# Notes on a helical minibinder against a tyrosine-centred site

A tyrosine gives this site its character: a broad, flat ring with a polar tip, in a loop with a second tyrosine two positions further along. Around the pair, the target mixes oily patches with charged side chains of both signs. The target is the Pyridoxamine 5'-phosphate oxidase N-terminal domain-containing protein from Thermoplasmata, and the binder is a 94-residue helical minibinder. Structures and binding changes alike are a model's calculations on predicted interfaces, not measurements.

Target sequence: MVQLTEPIVRMIKHPDTNKVLATASPDGRPHMIVCGSLDVSESGKIVVGEAYMYRTVKNLEANPEVEFLVWKGNSAYSIKARAVSRETSGPEFDRMSRFLDRMNMATVAVWEFEALEVWDESASSTSGNRVI

Starting design: SLKKLISILIKFLIDLLKKNPKDKKKTNKIKKLLKRAQALQRKYNNFYAAFKNGEEFFDADLTEEEREEFKERVEKALEKNLKSLIDEYIAILQ

A model of the two together, with the target as the first chain:
Amino acid sequence: MVQLTEPIVRMIKHPDTNKVLATASPDGRPHMIVCGSLDVSESGKIVVGEAYMYRTVKNLEANPEVEFLVWKGNSAYSIKARAVSRETSGPEFDRMSRFLDRMNMATVAVWEFEALEVWDESASSTSGNRVI
Amino acid sequence: SLKKLISILIKFLIDLLKKNPKDKKKTNKIKKLLKRAQALQRKYNNFYAAFKNGEEFFDADLTEEEREEFKERVEKALEKNLKSLIDEYIAILQ
Repeated sequence: MVQLTEPIVRMIKHPDTNKVLATASPDGRPHMIVCGSLDVSESGKIVVGEAYMYRTVKNLEANPEVEFLVWKGNSAYSIKARAVSRETSGPEFDRMSRFLDRMNMATVAVWEFEALEVWDESASSTSGNRVI
Repeated sequence: SLKKLISILIKFLIDLLKKNPKDKKKTNKIKKLLKRAQALQRKYNNFYAAFKNGEEFFDADLTEEEREEFKERVEKALEKNLKSLIDEYIAILQ
């Protein structure tokens, strides 16, 4: 799968970056959520904490194909990715639990994704270009 | 109930601290465990506040069966957390 570049990782990790996760049912019905738990693991996988999610989780269980949209200022990227694991314990789960505890949210699981494609989504002359 | 069990654990940890153990390492373990039990209580309260009053915060179109399944998934995570804290409490007593 593809490796996210350092600028994209910094953007994902930045607290002011707007972050959305899009999932789809097996028949293609989309569902989107604000994804404040979005992070990147040491292995370079995308990480999302499962807290108060129902429809997103049902979609992920049946269809691993997702898209993330991240933007801050004039920079915007879409990331097509694939869910590769769901963990209810272990180091990534513990790290996500510490993050969500600050917001008094229970962590049900942590999901990991492999990035497949990154596209420039800025309102600029480079919009629509594949970046990775 | 899960709410009652969390409250009981917190009460037991506070009582254990009141015994004023002279072992500073043991006292620090009890204080850390108390903080985690209190965090669990806040997560429980936050979830049930959102669940009871926050249909605006969840998908509006959940069936009653889907809503119950969602509740059970979160409760199972809270119960797992509680079980871990109870196991640590028992270990401190030994």

The central tyrosine is Tyr52 and its neighbour is Tyr54. In the starting model, the binder's Phe47, Phe58 and Phe70 lie against the target's Tyr52, while the binder's Leu62, Glu66 and Glu69 cover Tyr54. Charge pairs ring this core: binder Glu66 with target Arg55, binder Glu69 with target Lys58, and binder Arg73 with target Glu61. Each variant below is compared with the parent, the best design up to that point.

## From Asp101 to Ala106

The opening variant is K32D+K43A+A49S+S84K, with three swaps on helix 2 and one, S84K, on helix 3. Predicted affinity rises, and all four swaps carry forward into the new parent. Lys43 had paired its charge with the target's Asp101 and lain along Asn104, Met105 and Ala106. Ala43 gives up the charge pair but still touches Met105 and Ala106, and its backbone hydrogen-bonds to Tyr52. Nearby, the binder's Ala39 now meets Asp101, while Asn46 loses a hydrogen bond to Tyr52. Lys84 forms a salt bridge with the target's Asp94, where Ser84 had touched nothing; residues 32 and 49 have no steady contact before or after. The new pairing of opposite charges at Asp94 may help, but the swaps came together and none can be credited alone.

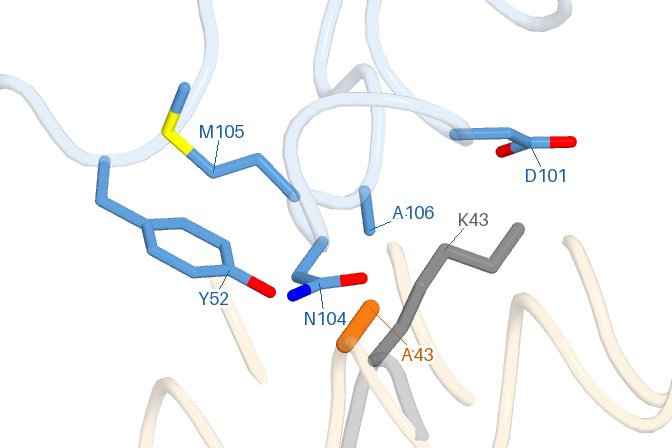
K43A in close-up, with the old side chain gray, the new one orange, and the target's Tyr52, Asp101, Asn104, Met105 and Ala106 blue. Only one of the repeated predictions is pictured each time, with dashes for its possible hydrogen bonds; some don't hold up in repeat predictions, and the text doesn't count them.

## The charged patch at Lys58 and Glu61

Next comes N46S+L62N+E69L+R73Q, spread over helix 2, the loop and helix 3. It is predicted to diminish binding greatly, so the parent stands. In the parent, Asn46's side chain hydrogen-bonds to the backbone of the target's Asn104, Leu62 covers Tyr54, Glu69 bonds to Tyr54 and pairs with Lys58, and Arg73 pairs with Glu61. The model finds no dependable placement for the variant, so its new contacts cannot be read. Two swaps remove charges that had opposite partners on the target, a plausible part of the loss, though the bundle hides each share.

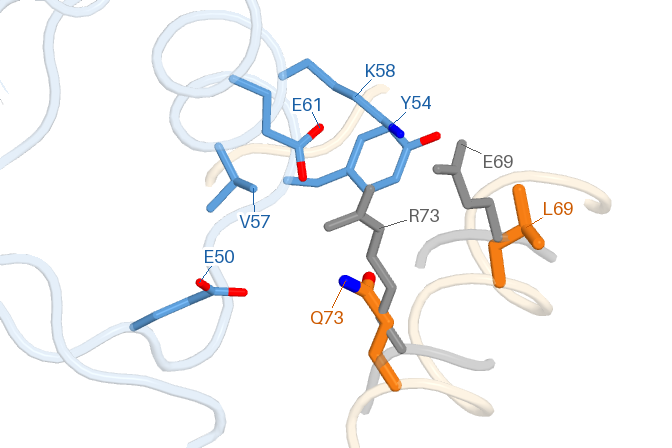
R73Q and E69L in close-up, with the target's Glu50, Tyr54, Val57, Lys58 and Glu61.

R73L changes helix 3 alone. Predicted affinity falls, plainly but not drastically, and the parent is kept. Arg73 sits in a mixed setting: it forms a salt bridge with the target's Glu61 but also lies near two like charges, Lys58 and Arg86. Leu73 escapes that crowding yet makes no steady contact of its own. The inference is that the attraction to Glu61 is worth more than the relief from the neighbouring positive charges.

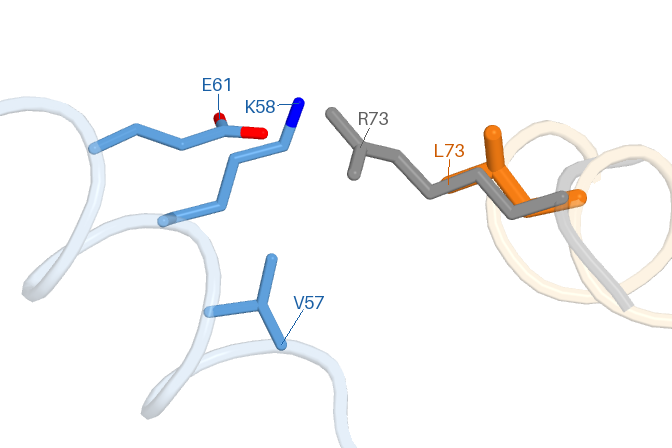
R73L in close-up, with the target's Val57, Lys58 and Glu61.

## Around Tyr52

F47V is a single swap on helix 2, facing the target's central tyrosine. Predicted affinity falls steeply, and Phe47 stays. Both side chains rest against Tyr52, but valine is smaller and has no ring, so it probably covers less of the tyrosine. The surroundings shift too: Ala43's backbone hydrogen bond to Tyr52 disappears, while the binder's Asn81 picks up one to the backbone of the target's Thr107.

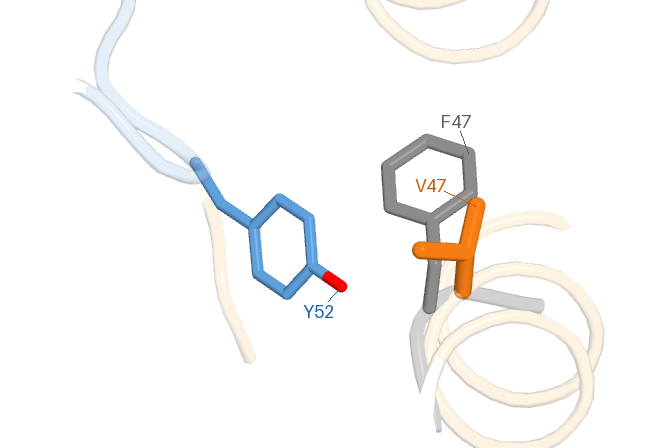
F47V in close-up, with the target's Tyr52.

E69L+F70R+R73L+K80E rewrites four positions along helix 3. The variant is predicted to diminish binding by a wide margin, and none of it is retained. Glu69 and Arg73 had their charge pairs with Lys58 and Glu61, Phe70 lay across the target's Tyr52, Met53 and Tyr54, and Lys80's side chain hydrogen-bonded to Thr88, both to its side chain and to its backbone. No trustworthy arrangement replaces these contacts. R73L on its own brought a smaller predicted loss, so the rest probably lies with the other swaps or their combination; losing Phe70's oily ring is one candidate.

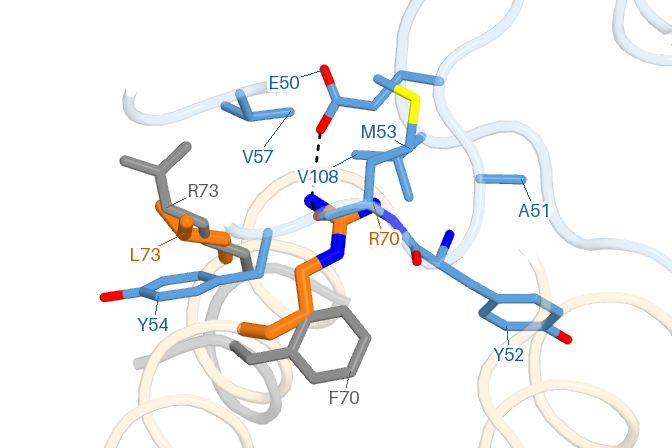
F70R and R73L in close-up, with the target's Glu50, Ala51, Tyr52, Met53, Tyr54, Val57 and Val108.

A43W+F47Y+D61W+K84H touches both helices and the loop between them. Here too the predicted affinity drops sharply, and the parent is unchanged. Ala43 had nestled by the target's Met105 and Ala106, Phe47 by Tyr52, and Lys84 had paired with Asp94; Asp61 only grazed Arg55. The variant's own pose is too uncertain to interpret. Tryptophan is far bulkier than alanine and may not fit where Ala43 sits, but this bundle cannot single it out.

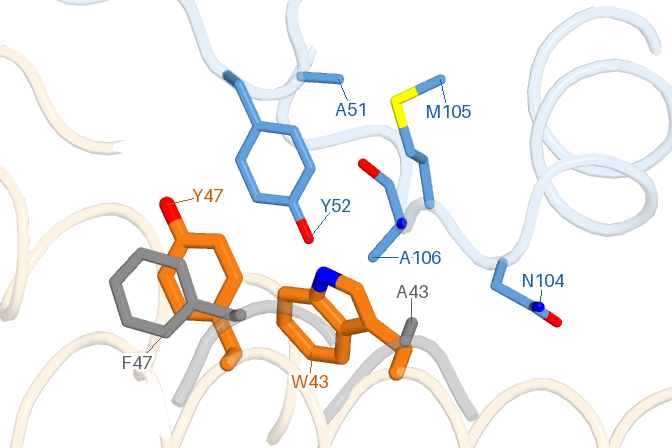
A43W and F47Y in close-up, with the target's Ala51, Tyr52, Asn104, Met105 and Ala106.

## From Tyr54 and Arg55 to Ala106

F57Y+L62N+E66R+E69R covers the loop and the start of helix 3. Predicted affinity falls far below the parent's, which remains in place. The parent's Phe57 touches the target's Tyr52 and Met105, Leu62 lies on Tyr54, and Glu66 and Glu69 pair with Arg55 and Lys58. The last two swaps turn negative side chains positive, directly facing positive residues, so repulsion is a likely contributor. The model offers no firm pose to confirm it, and the two loop swaps may matter as well.

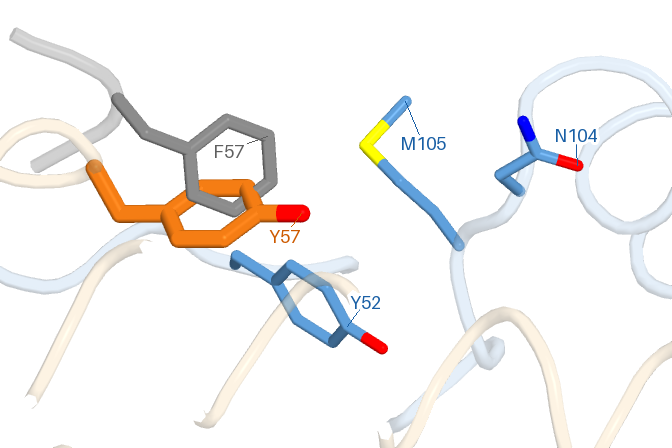
F57Y laid onto the parent's pose, with the target's Tyr52, Asn104 and Met105.

In N46Y+L62M+E66K+F70T, the swaps fall on helix 2, the loop and helix 3. The combination is predicted to diminish binding heavily, and all four parent residues stay. Asn46 had held the backbone of the target's Asn104, Leu62 and Glu66 had covered Tyr54, and Phe70 had spanned Tyr52 to Tyr54. Lys66 would set a positive charge where Glu66 had answered Arg55's, which plausibly hurts. With the modelled placement unreliable, the other three swaps remain equally open to blame.

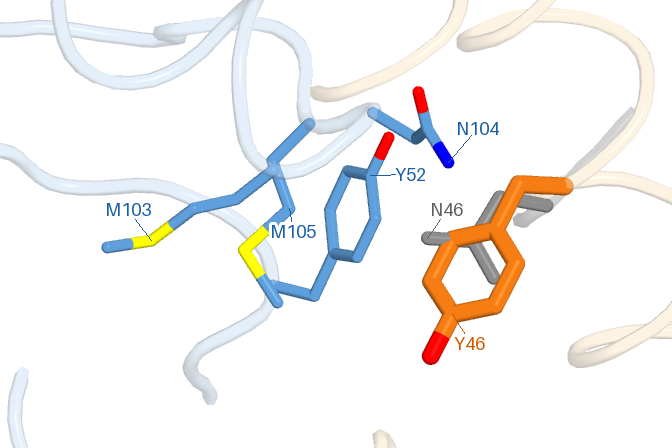
N46Y in close-up, with the target's Tyr52, Met103, Asn104 and Met105.

R36Q+A39G+L78R+K84E pairs two helix 2 swaps with two on helix 3. Predicted affinity again falls by a large amount; the parent holds. Before the change, Ala39 touched the target's Asp101, which Arg36 only brushed, Leu78 lightly met Tyr52 and Ala106, and Lys84 paired with Asp94. Glu84 would face that aspartate with the same charge, a reasonable source of strain. The variant has no settled pose, and nothing separates this effect from those of the other swaps.

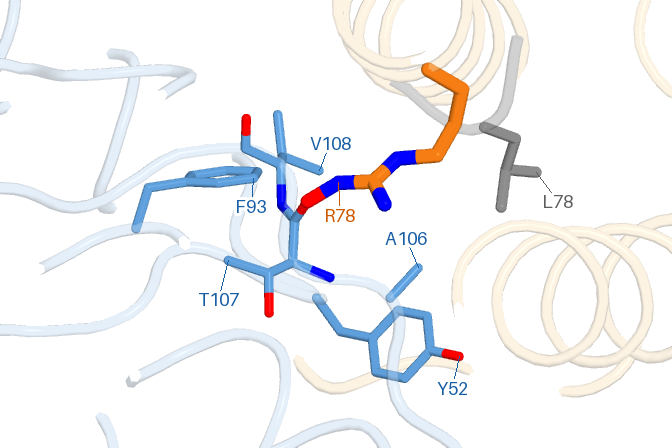
L78R in close-up, with the target's Tyr52, Phe93, Ala106, Thr107 and Val108.

E66F stands alone, early in helix 3. The swap is predicted to diminish binding greatly, and Glu66 is kept. That glutamate does two jobs in the parent, lying against the target's Tyr54 and forming a salt bridge with Arg55. Phenylalanine could in principle suit a tyrosine, but it has no charge to offer the arginine, which may be why it fails to compensate. The model does not commit to a pose, so the ring's actual surroundings are unknown.

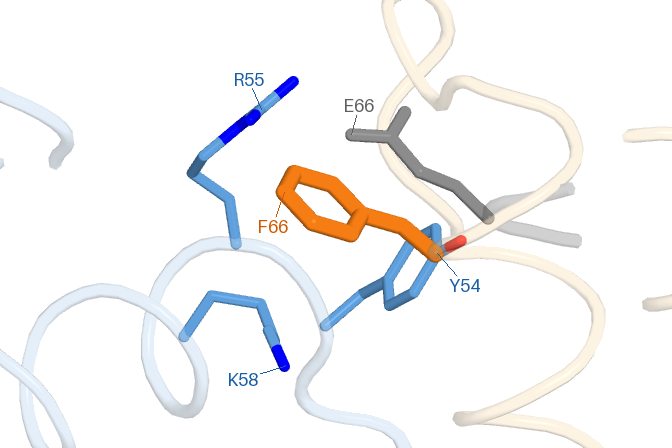
E66F in close-up, with the target's Tyr54, Arg55 and Lys58.

## The strip from Tyr52 to Tyr54

F70Y adds a single hydroxyl group in the middle of helix 3. Predicted affinity falls a long way, and Phe70 remains. On paper the contacts look no poorer: Tyr70 still lies against the target's Tyr52, Met53 and Tyr54, and its side chain gains a hydrogen bond to Tyr52's backbone. Elsewhere, the binder's Arg73 forms a salt bridge with Glu50 and Leu78 settles against Ala106. These contacts do not explain the predicted loss, and a longer contact list is evidently no guarantee of a better design.

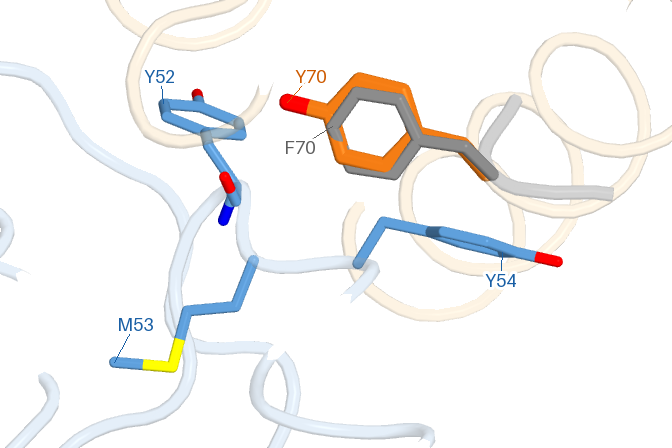
F70Y in close-up, with the target's Tyr52, Met53 and Tyr54.

N46E+D59N+E66K+A77S reaches from helix 2 through the loop into helix 3. It is predicted to diminish binding strongly, leaving the parent as it was. Asp59's side chain had hydrogen-bonded to the backbone of the target's Arg55, Asn46's to that of Asn104, Glu66 had paired with Arg55, and Ala77 had touched Val108. The bundle removes two negative charges near Arg55, a plausible weakness. The new pose is not dependable, however, and the swaps at 46 and 77 could also contribute.

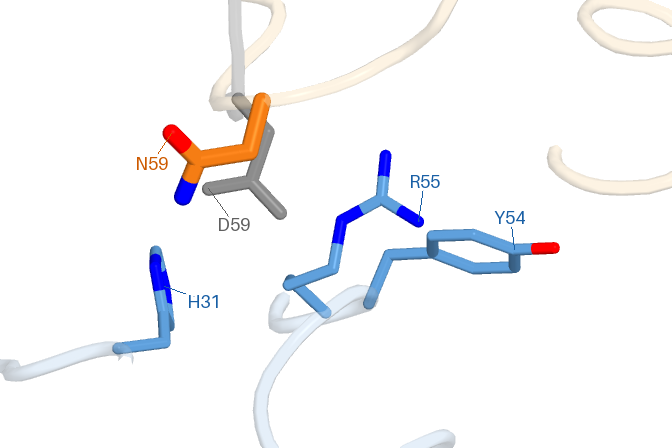
D59N laid onto the parent's pose, with the target's His31, Tyr54 and Arg55.

A39L+R42L+F58Y+L62A alters two positions on helix 2 and two in the loop. Predicted affinity falls far, and no swap is adopted. Arg42 had both touched and hydrogen-bonded to the target's Asn104, Ala39 had met Asp101, Phe58 had lain on Tyr52, and Leu62 on Tyr54. Leucine cannot make Arg42's side-chain hydrogen bond, which may account for some of the loss. How the altered binder would sit is unclear, and the individual contributions cannot be untangled.

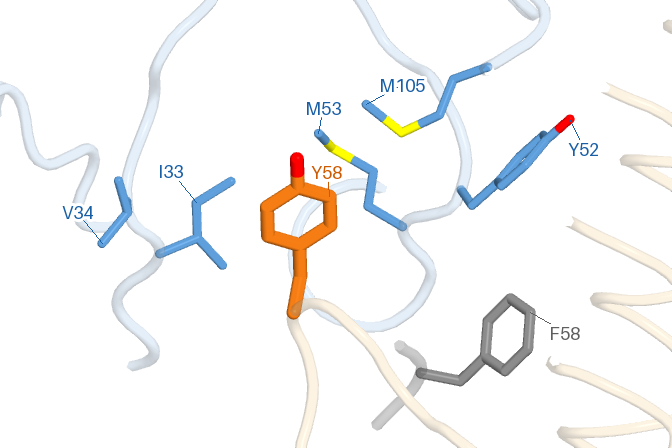
F58Y laid onto the parent's pose, with the target's Ile33, Val34, Tyr52, Met53 and Met105.

F47L+F57V+F58Q+R73Q replaces three phenylalanines and an arginine. The variant is predicted to diminish binding greatly, so all four originals stay. This time the contacts can be followed: Leu47 only skims the target's Tyr52, Val57 touches nothing steadily, and Gln58 lies against Tyr52 and Met53. Gln73 loses the salt bridge with Glu61, keeping faint contact with Tyr54 and Lys58. New contacts appear too, with the binder's Asp32 pairing with Arg98, Arg36 coming near that same positive charge, and Leu78 meeting Ala106. The thinner aromatic cover over Tyr52 probably matters, though the shares stay unresolved.

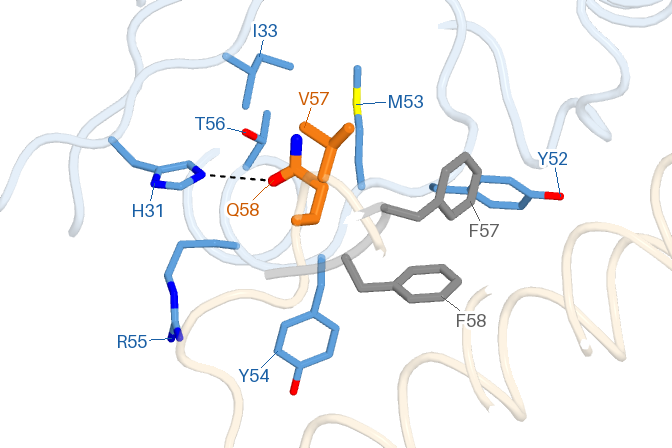
F58Q and F57V in close-up, with the target's His31, Ile33, Tyr52, Met53, Tyr54, Arg55 and Thr56.

## Thr88 and the Ala106 contact

I10V+T27G+L78M+K80N combines two positions away from the target with two on helix 3. Predicted affinity is essentially unchanged, and the parent is retained. Residues 10 and 27 make no steady contact in either version. Met78 rests against the target's Ala106, where Leu78 had made only light contact with Tyr52 and Ala106. Asn80 loses Lys80's hydrogen bonds to Thr88. Asp32 again pairs with the target's Arg98, with Arg36 close to the same residue. Small gains and losses may cancel here, so the result does not show that any one swap is neutral.

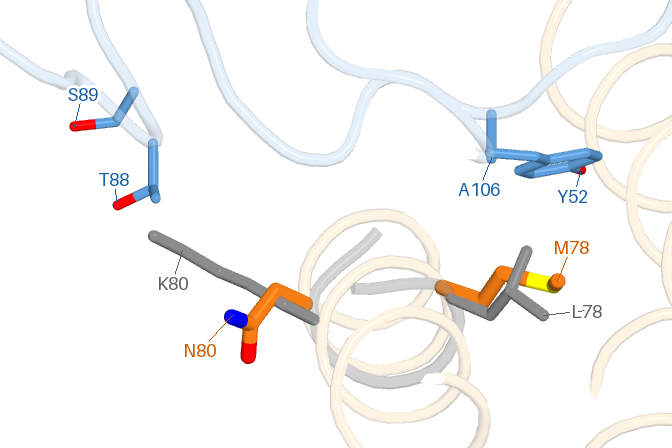
L78M and K80N in close-up, with the target's Tyr52, Thr88, Ser89 and Ala106.

L78T tests that helix 3 position by itself. Predicted affinity falls steeply, and Leu78 stays. The leucine's touch on the target's Tyr52 and Ala106 is slight, and Thr78 has no steady contact at all. Threonine is smaller and more polar, so lost oily bulk may be involved. Still, so faint a contact hardly accounts for so large a predicted loss.

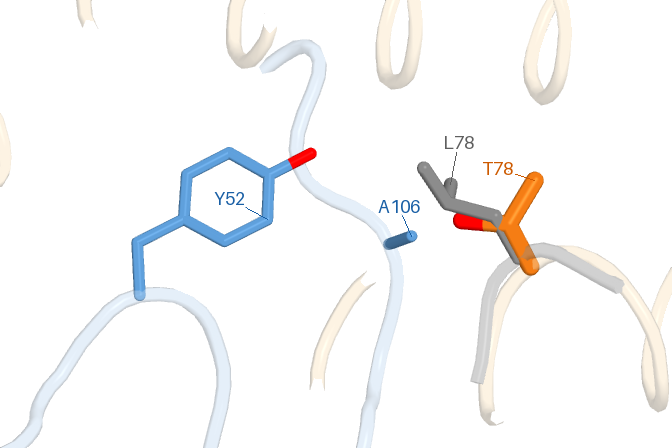
L78T in close-up, with the target's Tyr52 and Ala106.

## Asn104 and its backbone

R42E reverses a charge on helix 2. It is predicted to diminish binding greatly, and Arg42 is kept. Both residues lie against the target's Asn104, but only the arginine also hydrogen-bonds to it. Losing that bond is probably part of the cost, since the remaining contact looks similar.

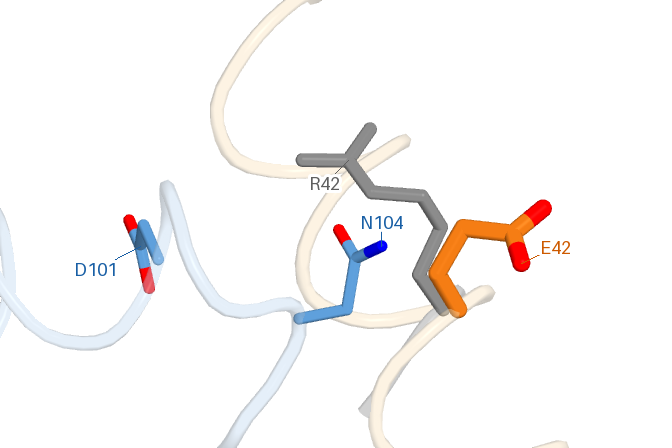
R42E in close-up, with the target's Asp101 and Asn104.

N46M+D61E+E66P+L78I returns to four positions already met. Predicted affinity drops heavily, and the parent is left intact. Asn46's side chain had bonded to the backbone of the target's Asn104, Glu66 had paired with Arg55, and Asp61 and Leu78 had made only light contacts. Proline carries no charge for Arg55, a likely handicap. The model reaches no secure pose, so methionine's effect at 46 cannot be judged separately.

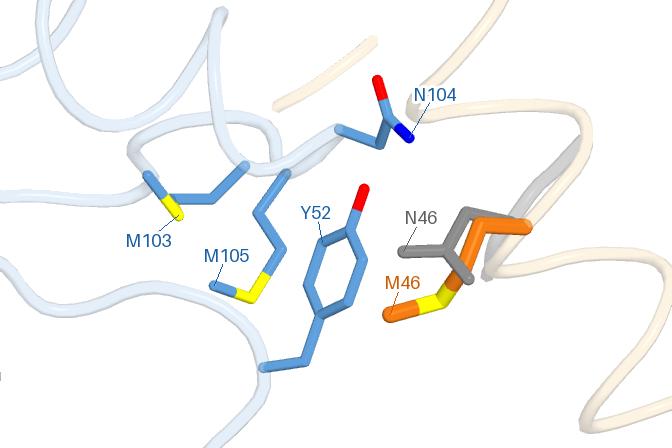
N46M laid onto the parent's pose, with the target's Tyr52, Met103, Asn104 and Met105.

## Phe93 and Thr107

N81H sits towards the end of helix 3. The swap is predicted to boost binding, and His81 joins the design. Asn81 had no steady contact in the parent. His81 lies against the target's Phe93, and its side chain hydrogen-bonds to the backbone of Thr107. A ring that is both aromatic and polar plausibly suits this spot, where an aromatic side chain and a backbone polar group are both within reach.

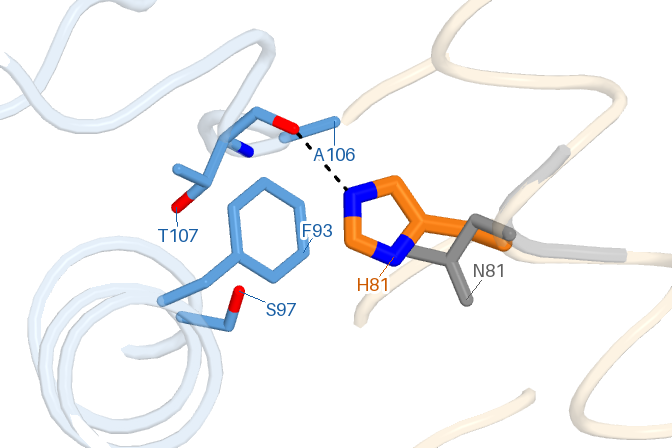
N81H in close-up, with the target's Phe93, Ser97, Ala106 and Thr107.

The best design is therefore the start plus K32D+K43A+A49S+S84K+N81H. Its predicted affinity is far above the starting design's, and the model is confident of the interface.

Final design: SLKKLISILIKFLIDLLKKNPKDKKKTNKIKDLLKRAQALQRAYNNFYSAFKNGEEFFDADLTEEEREEFKERVEKALEKHLKKLIDEYIAILQ

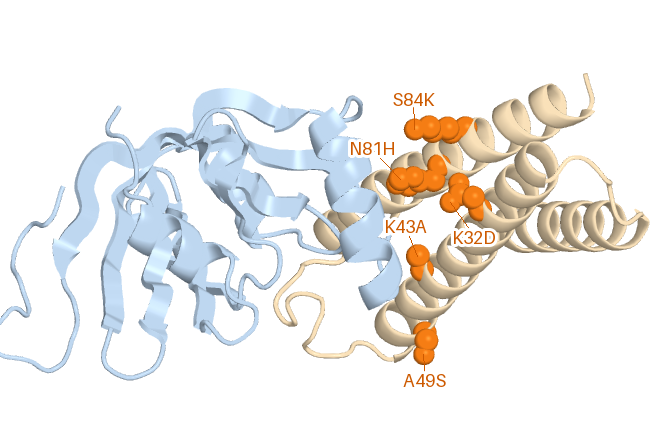
The whole final complex, with the target pale blue, the binder pale orange, and the side chains that differ from the start shown as orange spheres.

## What this target wants from a binder

The predictions favor oily aromatic cover over the target's Tyr52 to Tyr54 strip. Phenylalanine at binder positions 47 and 70 has the clearest support, since F47V and F70Y each bring a large predicted loss alone. Phe57, Phe58 and Leu62 appear to belong to the same surface, but they were changed only in company.

Around that core, charges should oppose the target's. Glu66 is favored beside Arg55: E66F alone is heavily penalized, and lysine, arginine and proline appear only in losing bundles. Arg73 is favored opposite Glu61, with a more modest predicted loss for leucine. Glu69 facing Lys58 and Lys84 facing Asp94 fit the same pattern, with less certainty because their swaps were always combined.

At Asn104, the predictions favor Arg42 over glutamate. Asn46 looks worth keeping for its bond to the backbone, though only bundles speak to it. Small Ala43 suits the space by Met105 and Ala106, again on combined evidence. Leu78 should not become threonine, even though its contact is light; methionine appears only in a bundle with no net predicted change. That same bundle leaves the value of Lys80's bonds to Thr88 in doubt.

Finally, His81 is favored for reaching both Phe93 and the backbone of Thr107. What the predictions advise against is trimming the aromatic core, placing like charges together, or trusting an added hydrogen bond to make up for a disturbed oily surface.